Student: The target is a bacterial STAS/SEC14 domain-containing protein: MPISIDYDRKENVIYTKAEGVIKLDDIISYFSSAATSDLKKGYRVLADYSDAILELSNEDIYEMARRRKVMLDTDKKISIAVFCKEDLVFGLGRIYEALLDEDKYNVMIFRSQEEARKWLGV

The starting binder is a nanobody: QVQLQESGGGLVQPGGSLRLSCAASGYTNSNSSDNWVRQAPGEGREWVSGIIWRDGNTYYADSVKGRFTIARDNVKNTLYLLMDSLKSDDTAVYYCARVLFFLIDFLFLIYWGQGTQVTVSS

Predicted complex (target, then binder):
């Protein structure tokens, strides 16, 4: 499975790993799995995208925009640690960070999984 | 459909200047960015600069900050990279890239241009 989710309910952390070629159906399945999880407020995310390749067409983008699910709104700030190896992905992390609402999200991009886990407290 | 076509590459001496252009059309939204990415021979791709669609804010890799300027002309649908004080380390194929972010996770889709060669040598 190109995108896997493991929710540690005790620590209230979502572990996401993306590997190989990621297609539209994989992303839709990921959103469906997240939407059906009973996430506690203030959950944290450790996202490992170090081995992922996204292959989406223009048509896939329009389809995804139509199918986008409303994510759970929370009163607590969500921390997201992203682990990636490649310079391209790391640089795009700066754009991602700039796009997020600072009142709702605290995001950090790492080249080391150890540092990502330490920053996230896992 | 997103279409990207670069132009303006060439041979310059160290300390010289170039202006790259990218004719850019197709889908965009407020969470999009237009970017320049480069790849030197035998190396991975390096993010160089980005401009966010919704607010026009610009961001730069540390290696080019102060020397390169990204700009976008929405009337001409053209993205620019103004490169000054060029160094031999700037020699690479430069790609125009449109990145669409899915803000719930660090997921994104990249549309690539075909690239234009920049060579900085004595």

With each chain numbered sequentially, how does it sit?

Tutor: Its CDR3 loop lies along a largely hydrophobic surface that includes target Tyr49, Leu92 and Tyr96. CDR2 meets target Ile95 and Leu99, while the framework covers target Leu88. Every structure and outcome here is computed, not measured. Each step mutates the reference, the best design so far.

Student: Binder Arg54 touches target Leu99 and hydrogen-bonds to its backbone. Is predicted binding better or worse with valine in place of Arg54?

Tutor: Neither; it looks about equal, so arginine stays. Valine makes no lasting contact, suggesting that the hydrogen bond contributes little.

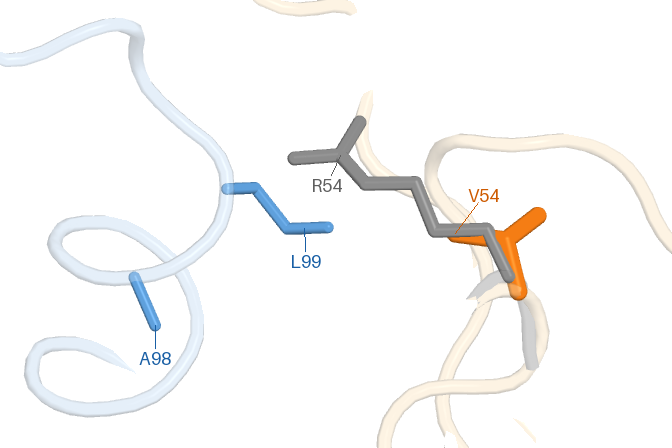
Valine in place of Arg54 near target Ala98 and Leu99, with the old side chain gray, the new orange and the target blue. These views use one predicted model apiece and draw its polar contacts as dashes; the description keeps to bonds found in a majority of the models.

Student: Binder Asp105 hydrogen-bonds to target Tyr30, and Leu109 touches target Leu56 and Ile61. Are isoleucine in place of Asp105 and lysine in place of Leu109 tolerated?

Tutor: Yes, and predicted affinity even improves, so both enter the reference. Ile105 meets target Ile27 and Phe31, while Lys109 forms a salt bridge with target Glu55. Either the hydrophobic match or the charge pairing could be responsible.

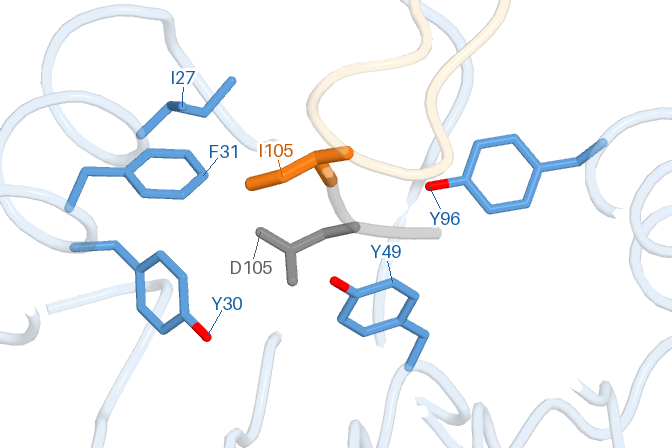
Isoleucine in place of Asp105, near target Ile27, Tyr30 and Phe31.

Student: Binder Asn35 grazes target Leu92 and Ile95; Ile110 touches target Leu92 and bonds through its backbone to target Glu55. Should tyrosine in place of Asn35 and asparagine in place of Ile110 boost binding?

Tutor: No, expect a steep decline. No reliable pose emerges, so contacts cannot explain it. Tyrosine may crowd the interface, or asparagine may be too polar.

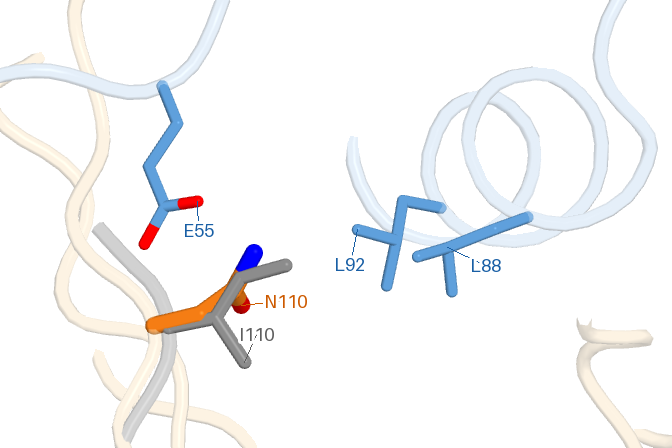
Asparagine in place of Ile110, overlaid on the earlier pose beside target Glu55 and Leu92.

Student: Binder Ile104 touches target Phe31, Arg68 and Lys69, and Lys109 holds its salt bridge. Do leucine in place of Ile104 and leucine in place of Lys109 help or hurt?

Tutor: Predicted binding is worse. Leu104 meets target Phe31 and Met71, and Leu109 trades the bridge for hydrophobic contacts. That trade may be the cost, though neither mutation is isolated.

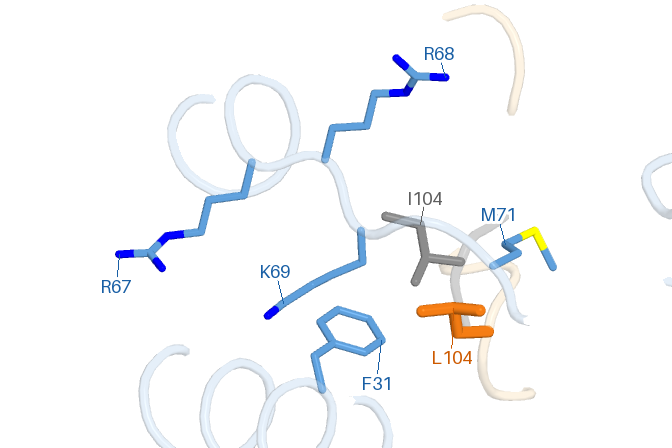
Leucine in place of Ile104, near target Phe31 and Met71.

Student: Binder Ile105 touches target Ile27 and Phe31; Leu107 touches target Ile22, Ile27, Leu54 and Leu56. Are glycine in place of Ile105 and phenylalanine in place of Leu107 tolerated?

Tutor: Yes, modelled affinity rises, and both carry forward. Phe107 keeps those neighbours and adds target Tyr49, while Gly105 only brushes target Tyr96. Perhaps the ring fills the space better, with flexible glycine letting it settle.

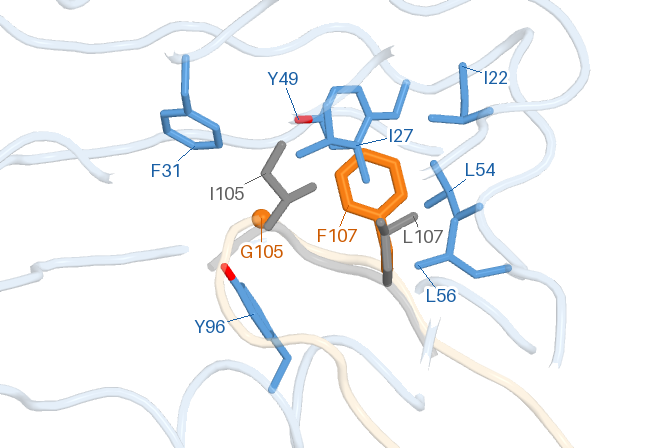
Phenylalanine in place of Leu107 and glycine in place of Ile105, near target Ile27, Tyr49 and Tyr96.

Student: Binder Lys109 pairs with target Glu55. Should I expect a boost from aspartate in place of Lys109?

Tutor: No, expect weaker binding. Asp109 touches only target Leu56, and binder Ile110 loses its backbone hydrogen bond too. This single mutation suggests that lysine's charge and reach suit the nearby glutamate, which aspartate would repel.

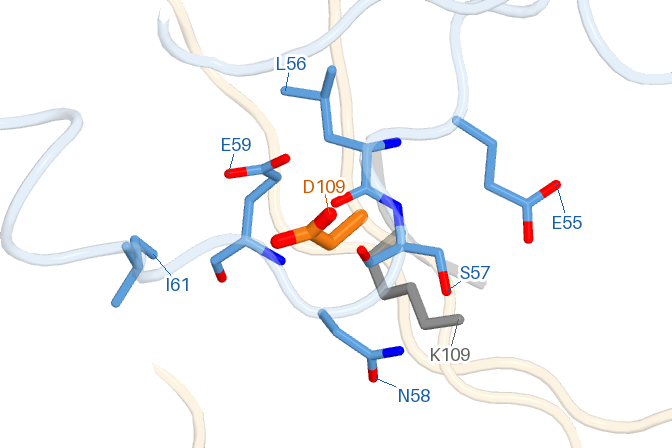
Aspartate in place of Lys109, near target Glu55 and Leu56.

Student: Binder Phe107 sits between target Ile22, Tyr49 and their neighbours, with Lys109 on target Glu55. How do leucine in place of Phe107 and leucine in place of Lys109 compare with the reference?

Tutor: Predicted binding is far worse. Leu107 shifts toward target Tyr30 and Phe31, and the salt bridge disappears. Both changes plausibly contribute.

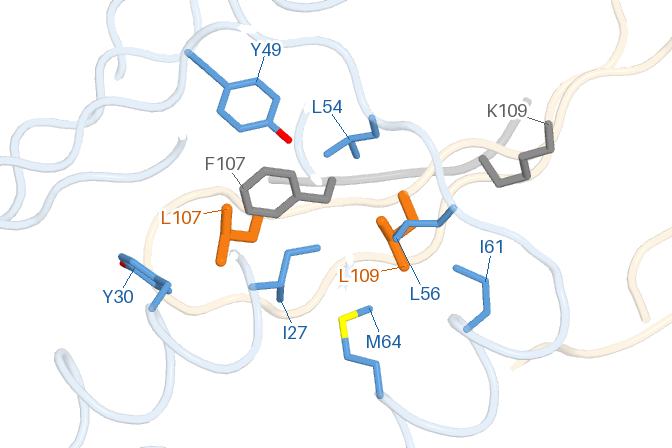
Leucines in place of Phe107 and Lys109, near target Tyr30, Tyr49 and Leu56.

Student: Binder Phe102 touches a patch including target Ile27 and Met64. Phe108 touches target Leu92 and pairs backbones with target Leu54 and Leu56. Are serine in place of Phe102 and lysine in place of Phe108 tolerated?

Tutor: No, computed affinity drops sharply. There is no trustworthy pose to inspect, but burying polar or charged groups against hydrophobic surfaces is generally costly.

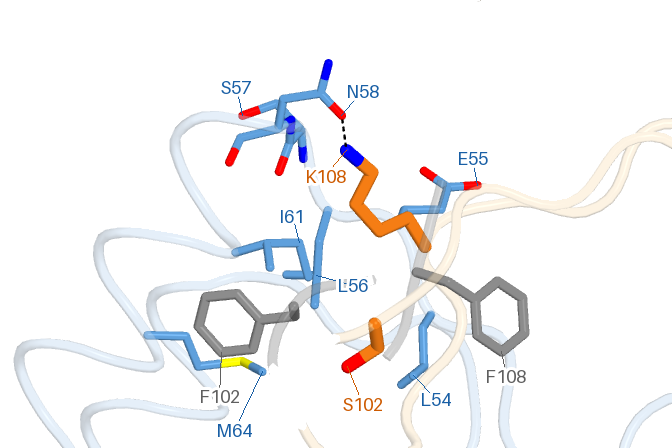
Lysine in place of Phe108 and serine in place of Phe102, near target Leu54, Leu56 and Met64.

Student: Binder Gly105 skims target Tyr96, and Phe107 reaches target Tyr49. Should isoleucine in place of each boost binding?

Tutor: No, expect a decline. Ile105 gains target Tyr30 and Phe31, but Ile107 misses target Tyr49, and binder Ile104 loses target Phe31 and Met71. The loop seems to fit better with glycine and a ring.

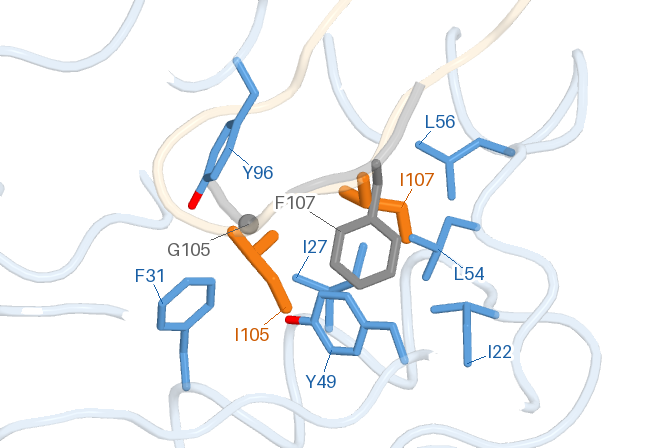
Isoleucines in place of Gly105 and Phe107, near target Phe31 and Tyr49.

Student: Binder Ile52 rests against target Ile95 and Leu99. Is leucine in place of Ile52 better or worse?

Tutor: Neither; predicted binding is about equal, and the reference stands. Leucine touches the same residues, so either shape apparently serves.

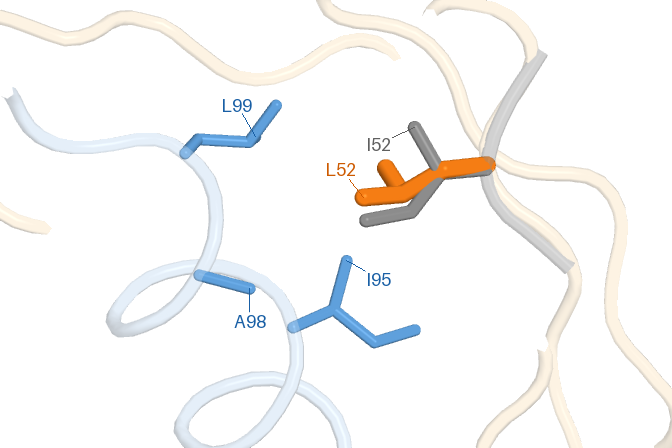
Leucine in place of Ile52, near target Ile95 and Leu99.

Student: Binder Phe101 covers target Leu92, Ile95, Tyr96 and Leu99; Tyr111 hydrogen-bonds to target Asn58. Are leucine in place of Phe101 and glutamine in place of Tyr111 tolerated?

Tutor: No, a large loss of affinity is predicted. Without a dependable pose, the cause is unclear; either ring might be needed to seat the loop.

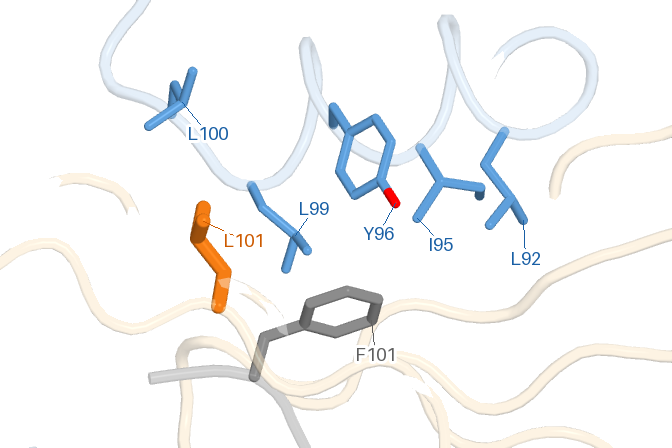
Leucine in place of Phe101, near target Leu92, Ile95 and Tyr96.

Student: Binder Tyr27 currently has no stable contact, while Phe108 pairs with the target backbone. Should phenylalanine in place of Tyr27 and tryptophan in place of Phe108 boost binding?

Tutor: No, expect a large decline. Phe27 reaches target Ile61, and Trp108 touches target Val89 and Leu92, but the backbone pairing is gone. The larger ring may displace the loop, though the other mutation could share the blame.

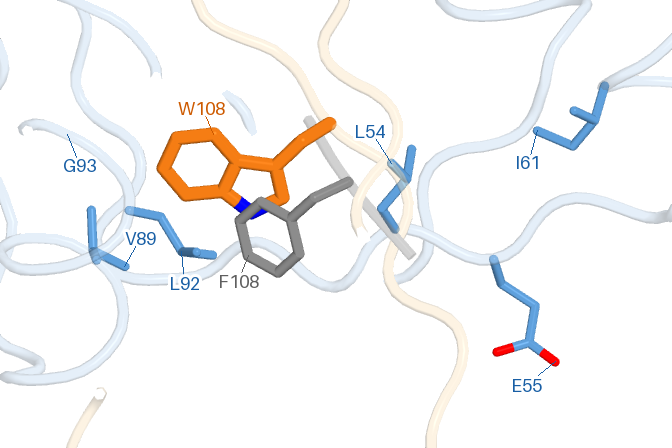
Tryptophan in place of Phe108, near target Leu54, Val89 and Leu92.

Student: Binder Phe102 touches target Leu24, Ile27, Leu56, Ile61 and Met64. Tell me whether methionine in place of Phe102 is better or worse.

Tutor: Better in predicted binding, so it joins the reference. Met102 touches only target Ile27 and Met64, while binder Leu103 gains a backbone hydrogen bond to target Tyr96. A flexible side chain may let the loop settle despite touching less.

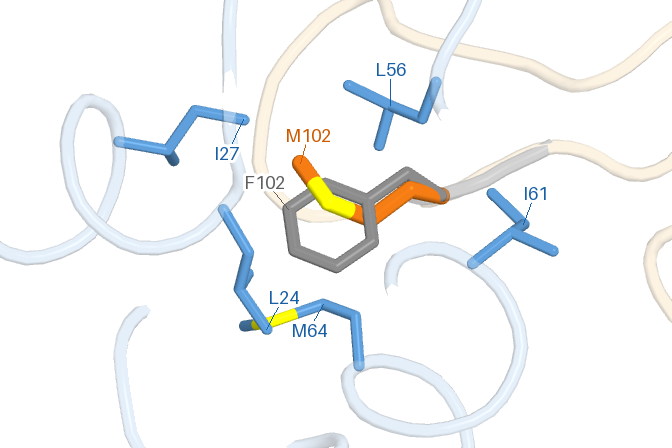
Methionine in place of Phe102, near target Ile27 and Met64.

Student: Binder Tyr27 now touches target Tyr62, and Phe106 nestles among target Tyr49, Leu54, Val89, Leu92, Gly93, Tyr96 and Ile109. Are glutamine in place of Tyr27 and isoleucine in place of Phe106 tolerated?

Tutor: No, predicted affinity falls greatly. Gln27 loses contact, and Ile106 keeps only target Tyr49 and Tyr96. An underfilled pocket is a plausible cause, though not an isolated one.

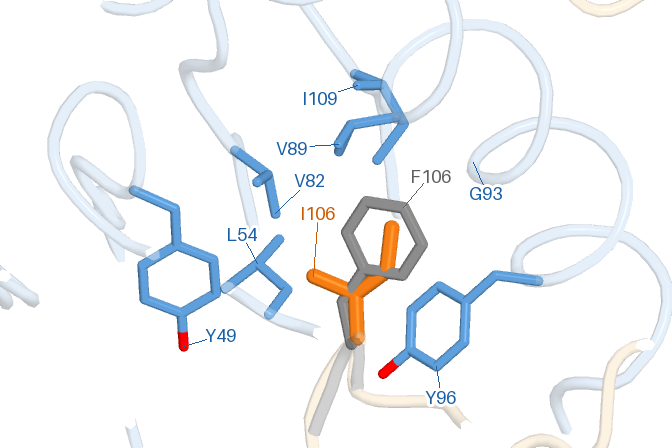
Isoleucine in place of Phe106, near target Tyr49, Val89 and Tyr96.

Student: Binder Phe106 fills that pocket, and Phe108 lies against target Leu54, Glu55 and Leu92. Should leucine in place of Phe106 and isoleucine in place of Phe108 boost binding?

Tutor: No, expect a severe decline. Leu106 likewise keeps only the target tyrosines, and Ile108 retains just target Leu54, without backbone pairing. Hydrophobicity alone seems insufficient; size and shape probably matter.

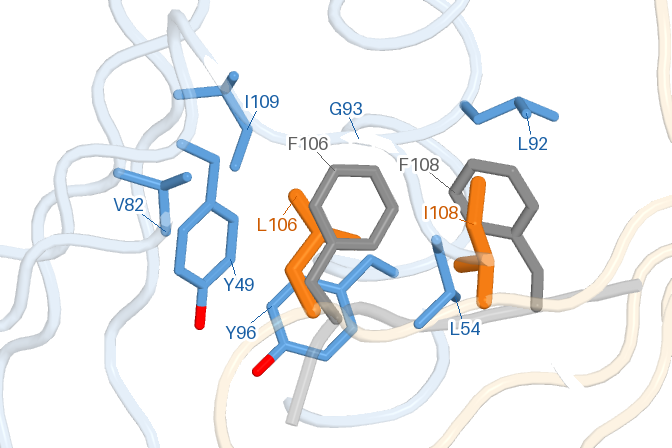
Leucine in place of Phe106 and isoleucine in place of Phe108, near target Tyr49, Leu54 and Tyr96.

Student: Binder Phe108 bonds to the backbone of target Leu54 and Leu56. Is tryptophan in place of Phe108 better or worse by itself?

Tutor: Modelled binding is worse. Trp108 keeps those bonds and adds target Val89, but binder Phe106 exchanges target Leu92 for Val82. The extra bulk may disturb its neighbour even when the pairing survives.

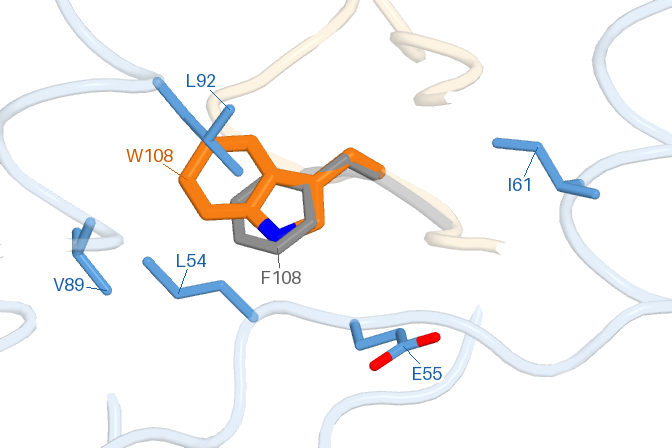
Tryptophan in place of Phe108, near target Glu55, Val89 and Leu92.

Student: Binder Arg54 still bonds to target Leu99. Is valine in place of Arg54 tolerated in this reference?

Tutor: Yes, with predicted affinity about unchanged, so arginine remains. Valine again makes no persistent contact, suggesting a peripheral position.

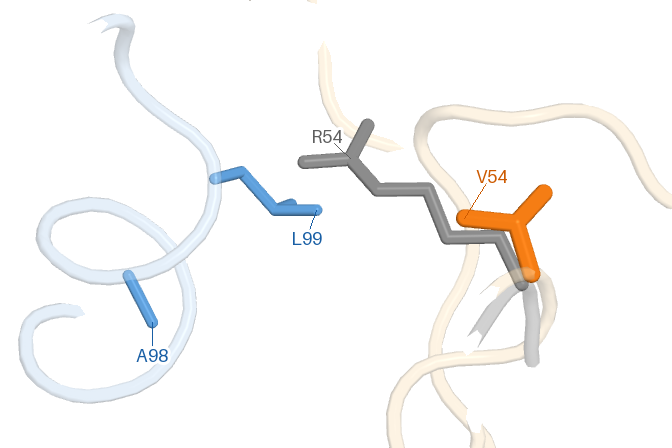
Valine in place of Arg54, beside target Ala98 and Leu99.

Student: Which design comes out best?

Tutor: The one carrying Met102, Gly105, Phe107 and Lys109, predicted to bind far better than the start: QVQLQESGGGLVQPGGSLRLSCAASGYTNSNSSDNWVRQAPGEGREWVSGIIWRDGNTYYADSVKGRFTIARDNVKNTLYLLMDSLKSDDTAVYYCARVLFMLIGFFFKIYWGQGTQVTVSS

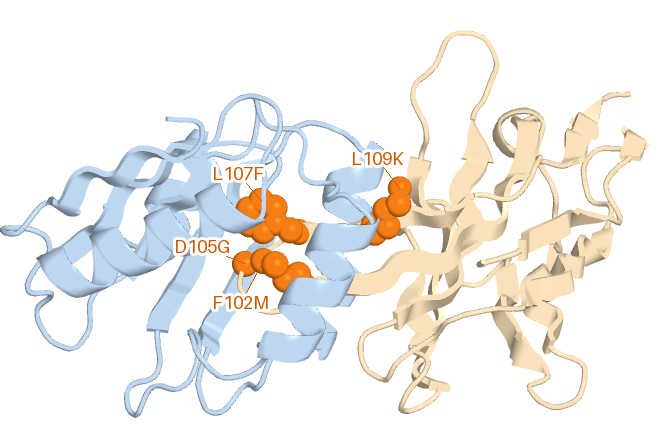
The final complex, with the target pale blue, the binder pale orange and the changed side chains as orange spheres.

Student: What does this target want from a binder?

Tutor: The predictions favor a closely fitted, hydrophobic CDR3. That means phenylalanine at binder 106 in the pocket by target Tyr49 and Tyr96, at 107 against target Ile22 and Tyr49, and at 108, where the backbone pairs with target Leu54 and Leu56. They favor flexible methionine at binder 102, glycine at 105 together with Phe107, and lysine at 109 facing target Glu55. Binder Phe101, Ile110 and Tyr111 look worth keeping, although, as for positions 105 to 107, the evidence comes from paired mutations. Binder positions 52 and 54 allow some latitude.

The predictions argue against smaller aliphatic replacements for the rings at binder 106 to 108, tryptophan at 108, negative charge at 109, and polar side chains against the hydrophobic surface.